Side-chain changes in a minibinder for PTS glucose transporter subunit IIA

The starting design is a 90-residue helical minibinder that lays its second and third helices against PTS glucose transporter subunit IIA from Holdemanella. None of these binders has been made or assayed, so every structure and outcome is a prediction.

Target, possibly one domain of the protein: MFKFLKNKENNHEVVAIVSGKMCNISQVEDPMFSSKMMGDGLAIISDKDEVVVCSPCSGDLKVLFPTGHAFGVKMKNGVEILVHIGVDTVESNGDGFQVLNVKQGDYIRAGQPVIKVNLKQLREKYDMPIMMIFTNTNGFDISLPQDRVVEKNEVLIDLNA

Starting design: DLREKMRRLIDKVDDEAGDDVEELRNESMRLVRRLLDQAREILEDADDDDDDDDDDDEEFVLKVAYIDMKELVRVFKKKLAEKRRERRRR

Predicted structure:
């Protein structure tokens, strides 16, 4: 019996994209994010010098800017999640970000590595909340968790619950 | 709608710069154009995949680009104010 391993597609779980202190997007010191004009969400603050930001969910990588400061994933159930790394970081023009082994349009899995981020360098110039924003909830009632410390790949939200 | 909002942001950079900070304006507009080119390439790749949900994908890409465009405009305004303070010393 060597077929225990499940090749299960995770279509309903949203995971922490990095380890750190998690809070609601409303606490980000930038009205473009804290006003929730692009959606409700959460931010994670890491105290590490370098992190690997992972996919929040399994789905299609619909948006991947080559600069690496933002990417977006669409789940099979239609939920869309934007990951935006830092505030004003589009200005870095890719400096401090490294796109890993993923390409625009790929199917990716929750927890899969996407961007390597030099937080030590970027914090010298930018506020660096690592944000997860629900840009399309597709009719799901999404309850965001309370502020707490999270570990990368920890399940934060189960859309089937 | 998002395309129109982005056009208005681009026009704001041109209007606020004036002639006396041409180099800052040109640098800022270069970043804006790169952002728009990246967004357009993403949208063109999506069309080639025969995906039936193209309107939703377009909106997703444009939302991300719009956030970044607003960030670029804000950074431009901050740098403009800094340059104007420095010029008073001359």

From helix 3, the binder's F60 and V64 rest on the target's strands around V63, while I67 meets the target's F33 and M38. Polar residues further along reach the target's H69, H84, D30, D88 and E91. Helix 2 runs past the target's F65, N93 and Q104. Each mutant is compared with the parent, the best design up to that point.

The first mutant is Q38D/R74K. The binder's Q38 lies against the target's F65 and P66, and R74 forms salt bridges with the target's D30 and D88. The modelled interaction gets stronger, and this becomes the parent. Both new residues keep the old partners, while the binder's I42 gains the target's V63 and I67 gains M32. The helices may sit more snugly, but neither change can be credited alone.

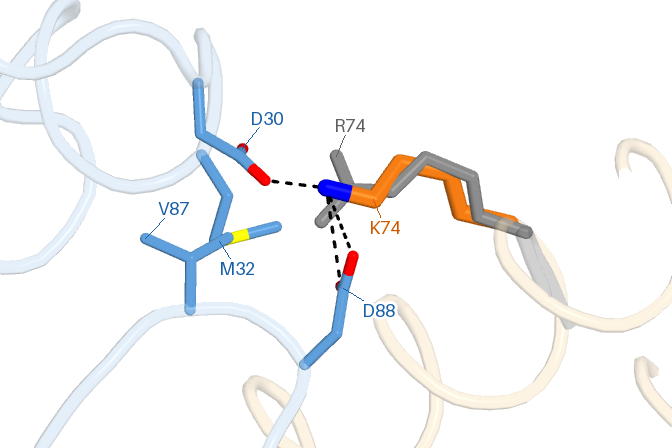
R74K near the target's D30 and D88, with the old side chain in gray, the new one in orange and target residues in blue. Each close-up shows one of several predicted models, with close polar atoms joined by dashes; the discussion ignores those that don't recur across predictions.

I42K/E71K introduces two lysines. The binder's I42 touches the target's V63, F65 and Q104, while E71 meets F33 and hydrogen-bonds to the backbone of D88, close to that residue's negative charge. The pair is predicted to be very harmful, and no reliable complex emerges. Losing the backbone bond or putting a charge on a nonpolar patch could each be responsible.

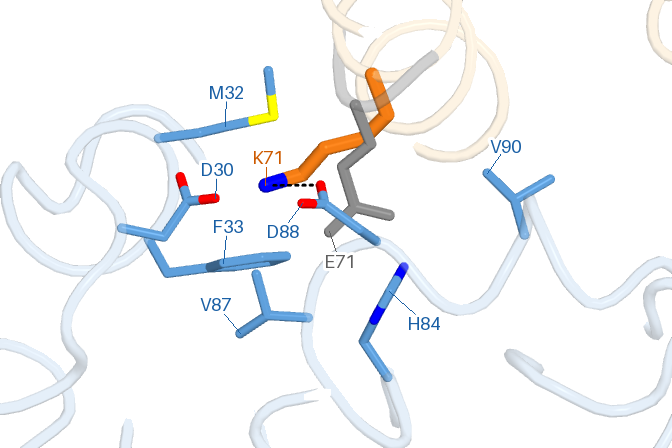
E71K among the target's F33, H84 and D88.

I42L/L72N/K74S alters the same isoleucine, along with L72, which touches the target's V90, and K74, which pairs with the target's D30 and D88. The result is a far poorer predicted binder. L42 makes no lasting contact, N72 stays by V90, and S74 only grazes D88. Short, uncharged serine cannot replace the salt bridges, and helix 2 also loses several contacts, so the damage may have more than one source.

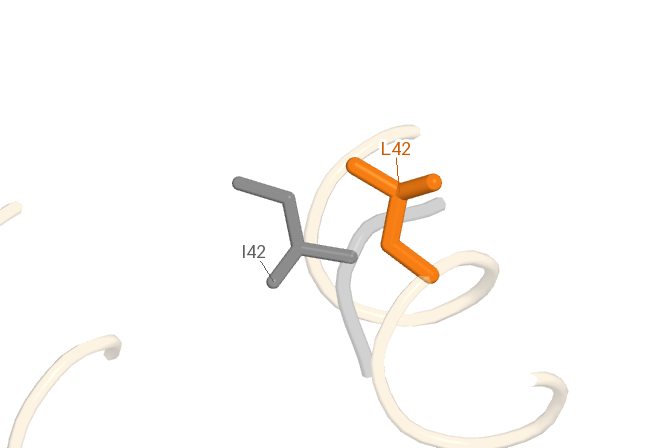
I42L, with the old binder overlaid on the new pose and no target residue near enough to draw.

In D38E/V64M/I67Y, the binder's D38 starts against the target's F65 and P66, V64 against V63, F65 and L82, and I67 against M32, F33 and M38. The modelled interaction weakens. E38 loses F65, M64 extends to the target's A70, F71 and G72, and Y67 gives up F33 while hydrogen-bonding to the backbone of M37. The larger side chains find new partners, but perhaps at the cost of a close fit.

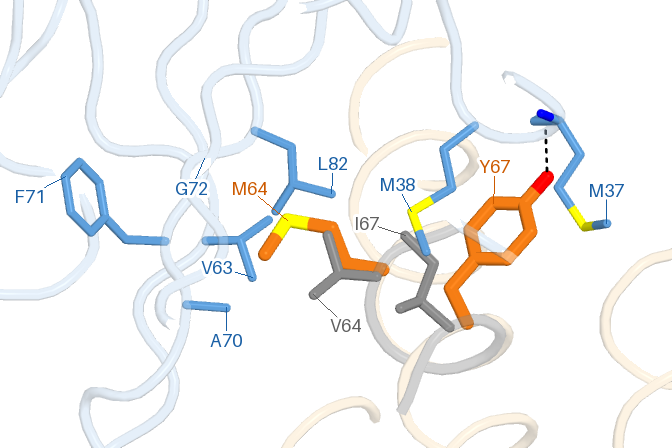
V64M and I67Y with the target's M37, M38, V63, F71 and L82.

I42V/I67Y/V75H combines the same tyrosine with changes at I42, by the target's V63, F65 and Q104, and V75, by the target's D88 and E91. Predicted binding is much weaker, with no trustworthy placement of the binder. Both mutants containing Y67 fall behind, hinting that the ring suits the target's methionine-rich patch poorly, though it is never tested alone.

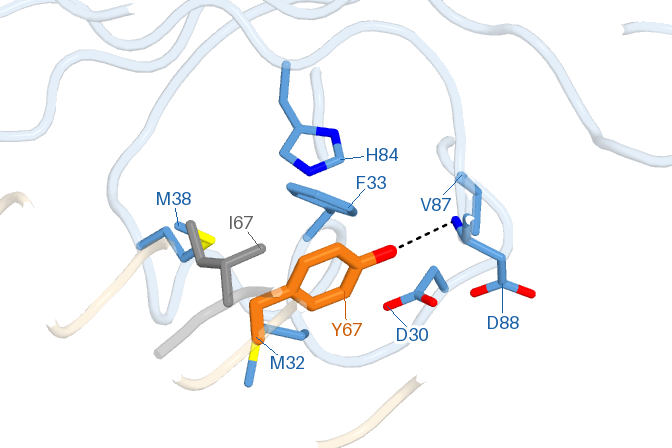
I67Y beside the target's M32, F33 and M38.

Next comes I42M/K63L/K78R. The binder's I42 again touches the target's V63, F65 and Q104, K63 hydrogen-bonds to the backbone of T135, and K78 has no regular partner. This is a better predicted binder and becomes the parent. M42 adds the target's L64 and a backbone hydrogen bond with Q104, L63 lies against M38 and T135, and R78 forms a salt bridge with D88. The binder's E71 also gains a hydrogen bond to the target's H84. Flexible methionine, nonpolar leucine and far-reaching arginine could all contribute.

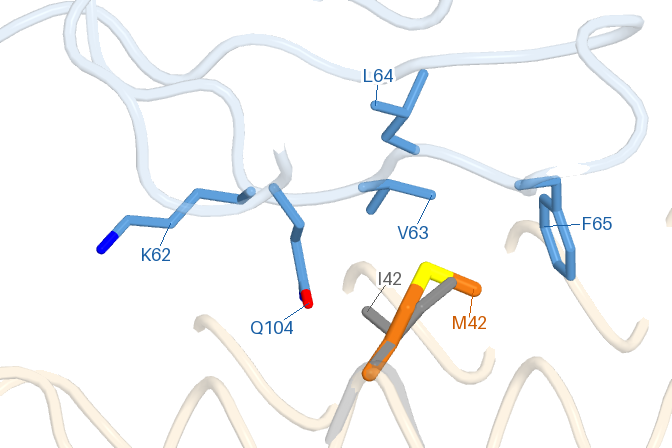
I42M alongside the target's V63, L64, F65 and Q104.

L31Y/D38Q changes helix 2, where L31 touches the target's E91 and N93, and D38 the target's F65 and P66. The modelled interaction gets much weaker. Y31 loses N93, and Q38 merely brushes F65. Since the starting design's Q38 reached both F65 and P66, glutamine can fit here, and the bulky tyrosine may be displacing the helix.

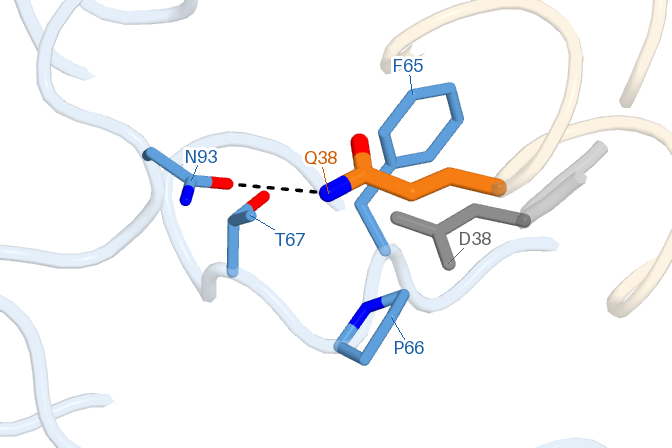
D38Q near the target's F65, P66 and T67.

M42I/V64I places isoleucine at two sites. The binder's M42 spans the target's V63 to F65 and Q104, and V64 meets V63, F65 and L82. The changes are predicted to be harmful. I42 loses L64 and the backbone bond, I64 keeps valine's partners, and the binder's E71 loses its bond to the target's H84. This fits a preference for methionine at 42, for less bulk at 64, or both.

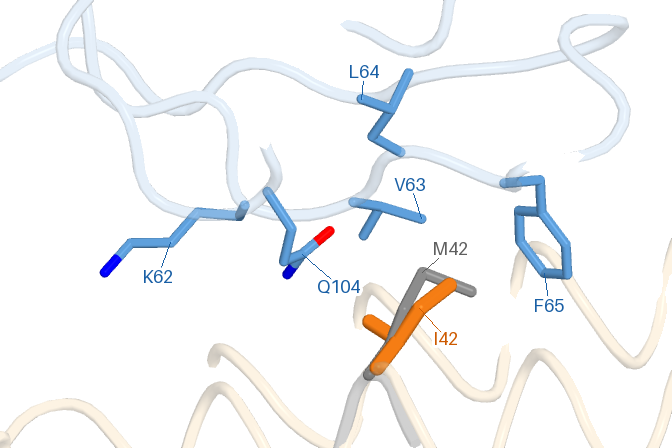
M42I with the target's V63, L64, F65 and Q104.

E41V/E71D/K79L replaces three charged residues. The binder's E41 has no persistent partner, E71 hydrogen-bonds to the target's H84 and D88 backbone, and K79 pairs with the target's E91. A far poorer predicted binder results, and its position is uncertain. Aspartate keeps the charge at 71 but may be too short for those bonds, and leucine cannot form a salt bridge.

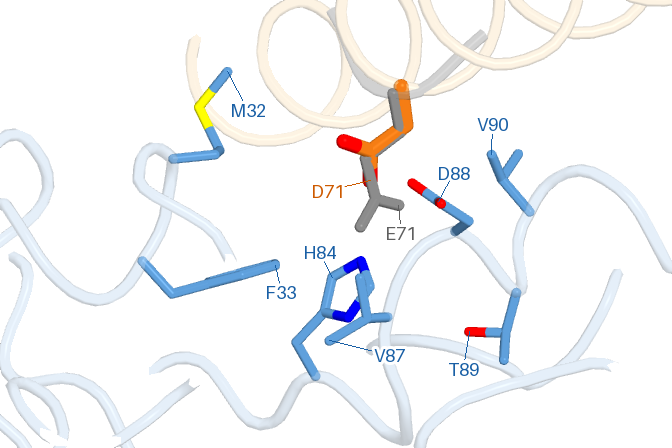
E71D near the target's F33, H84 and D88.

In D45N/L72I, the binder's D45 only skims the target's Q104, while L72 touches the target's V90 and E91. The pair is predicted to be helpful and is carried forward. N45 hydrogen-bonds to Q104, and I72 keeps V90 but leaves E91. An amide can donate as well as accept hydrogen bonds, which may make it the better partner for glutamine.

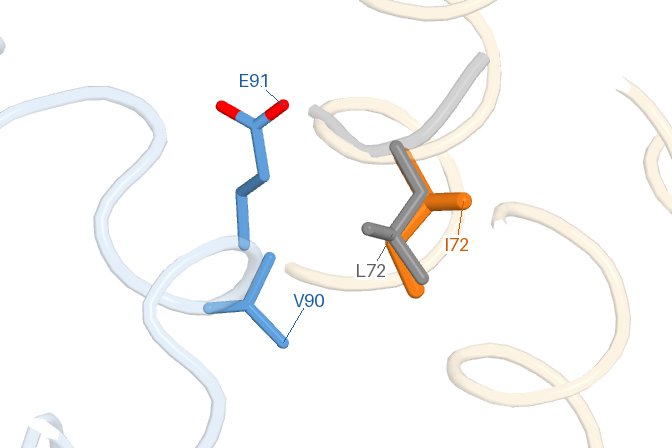
L72I beside the target's V90 and E91.

A39I/M42T/V64W changes three binder residues around the target's F65. A39 grazes it, M42 also reaches V63, L64 and Q104, and V64 also meets V63 and L82. The modelled interaction weakens sharply. I39 makes no regular contact, T42 keeps only Q104, and the binder's N45 loses its hydrogen bond. W64 spreads to the target's L64 and A70 through G72, but its bulk may prop the helices away from the surface.

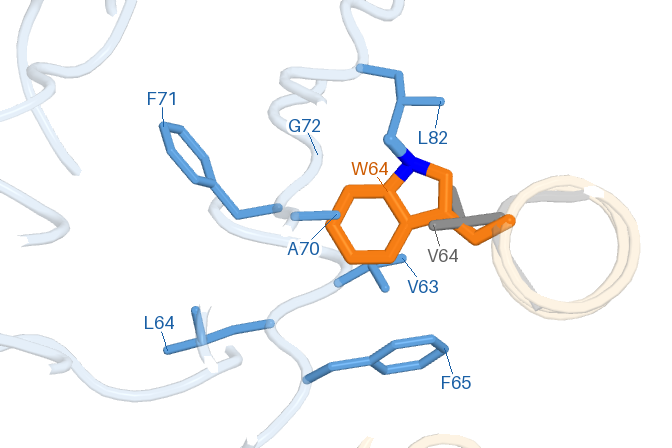
V64W among the target's V63, F65, F71 and L82.

The next mutant is V64A/D68S/L80I. The binder's V64 sits on the target's V63, F65 and L82, D68 hydrogen-bonds to H69 and H84 and touches V90, and L80 is off the interface. Predicted binding strengthens, giving a new parent. A64 keeps valine's partners, S68 retains H69 and V90 but not H84, and the binder's F60 gains the target's I81 and L82. Smaller side chains plausibly let helix 3 settle closer.

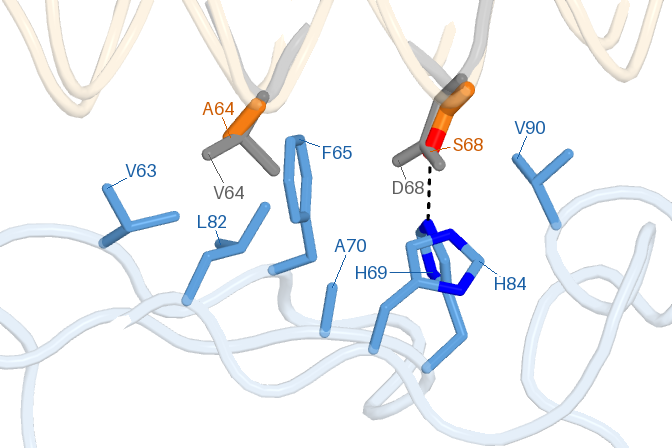
V64A and D68S with the target's V63, F65, H69, L82 and H84.

L31I/A64L/R78Q alters L31, by the target's E91 and N93, A64, on the target's V63, F65 and L82, and R78, paired with the target's D88. The combination is predicted to be very harmful. I31 loses N93, Q78 loses the salt bridge, and the binder's D53 and D57 part from the target's K74. L64 finds no new partners, again suggesting that bulk here is unwelcome, although the other losses could matter as much.

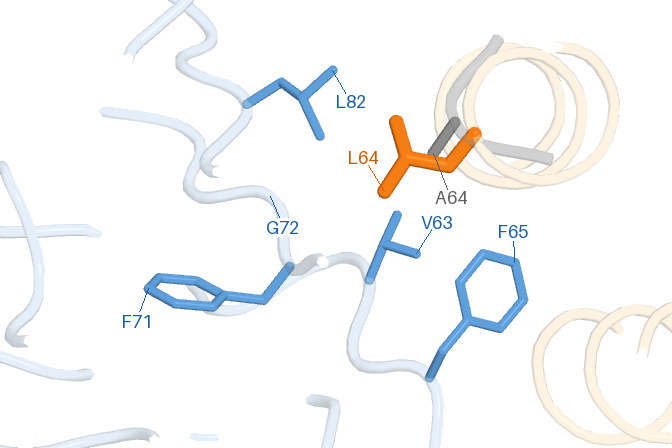
A64L near the target's V63, F65 and L82.

In L35V/A46I/I72L, the binder's L35 rests on the target's F65, A46 has no regular partner, and I72 touches the target's V90. The changes are predicted to be harmless but bring no clear gain, so the parent stays. V35 only brushes F65 and V90, I46 grazes the target's K62 and Q104, and L72 regains E91. Small gains and losses may cancel, and position 72 appears to accept either isomer.

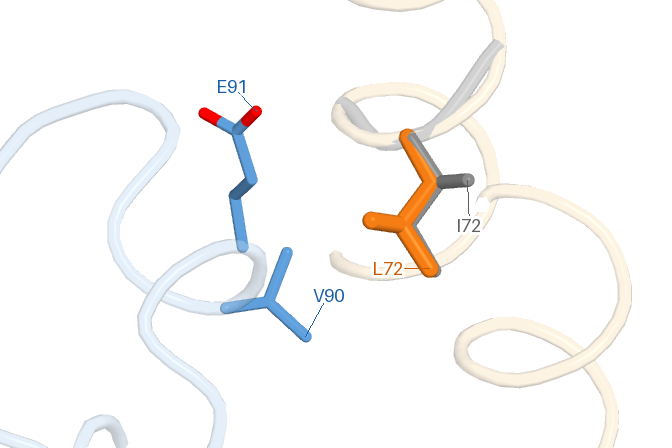
I72L next to the target's V90 and E91.

L24I/E41A changes two helix 2 residues that make no sustained contact with the target. The modelled interaction is essentially unchanged, and the parent is kept. Neither new side chain engages the target, which probably explains the indifference.

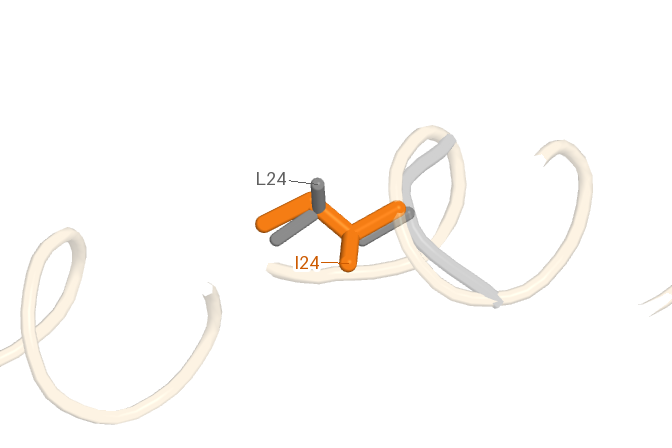
L24I, with no target residue close enough to be shown.

The best design is therefore the one that emerged from V64A/D68S/L80I, carrying Q38D/I42M/D45N/K63L/V64A/D68S/L72I/R74K/K78R/L80I in all. It is a far better predicted binder than the starting design, and its interface is modelled with confidence.

Final design: DLREKMRRLIDKVDDEAGDDVEELRNESMRLVRRLLDDAREMLENADDDDDDDDDDDEEFVLLAAYISMKEIVKVFKRKIAEKRRERRRR

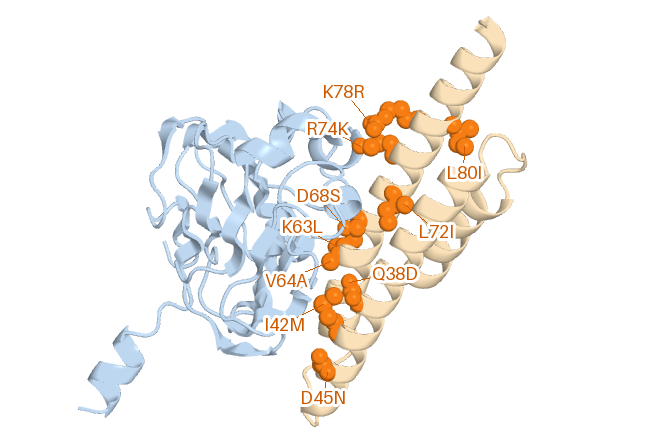
The whole final complex, with the target in pale blue, the binder in pale orange and side chains that differ from the start as orange spheres.

Because the changes came in groups, the preference at each position is an inference. The predictions favor a close nonpolar fit over the target's V63, F65 and L82, with phenylalanine at binder position 60, flexible methionine at 42 and small alanine at 64. They favor isoleucine at 67 against the target's M32, F33 and M38, leucine at 63 by T135, leucine or isoleucine at 72 against V90, and leucine at 31 by E91 and N93.

Among polar residues, they favor the binder's E71 bonding to the target's H84 and D88 backbone, S68 to H69 and N45 to Q104, with short D38 beside F65 and P66. Positive side chains at 74, 78 and 79 complement the target's D30, D88 and E91, while aspartates at 49, 53 and 57 meet the target's K62 and K74. They disfavor anything larger than valine at 64, tyrosine at 31 or 67, shortening or reversing the charge of E71, and removing those positive charges. On this target, a side chain that touches more residues does not necessarily make a better predicted binder.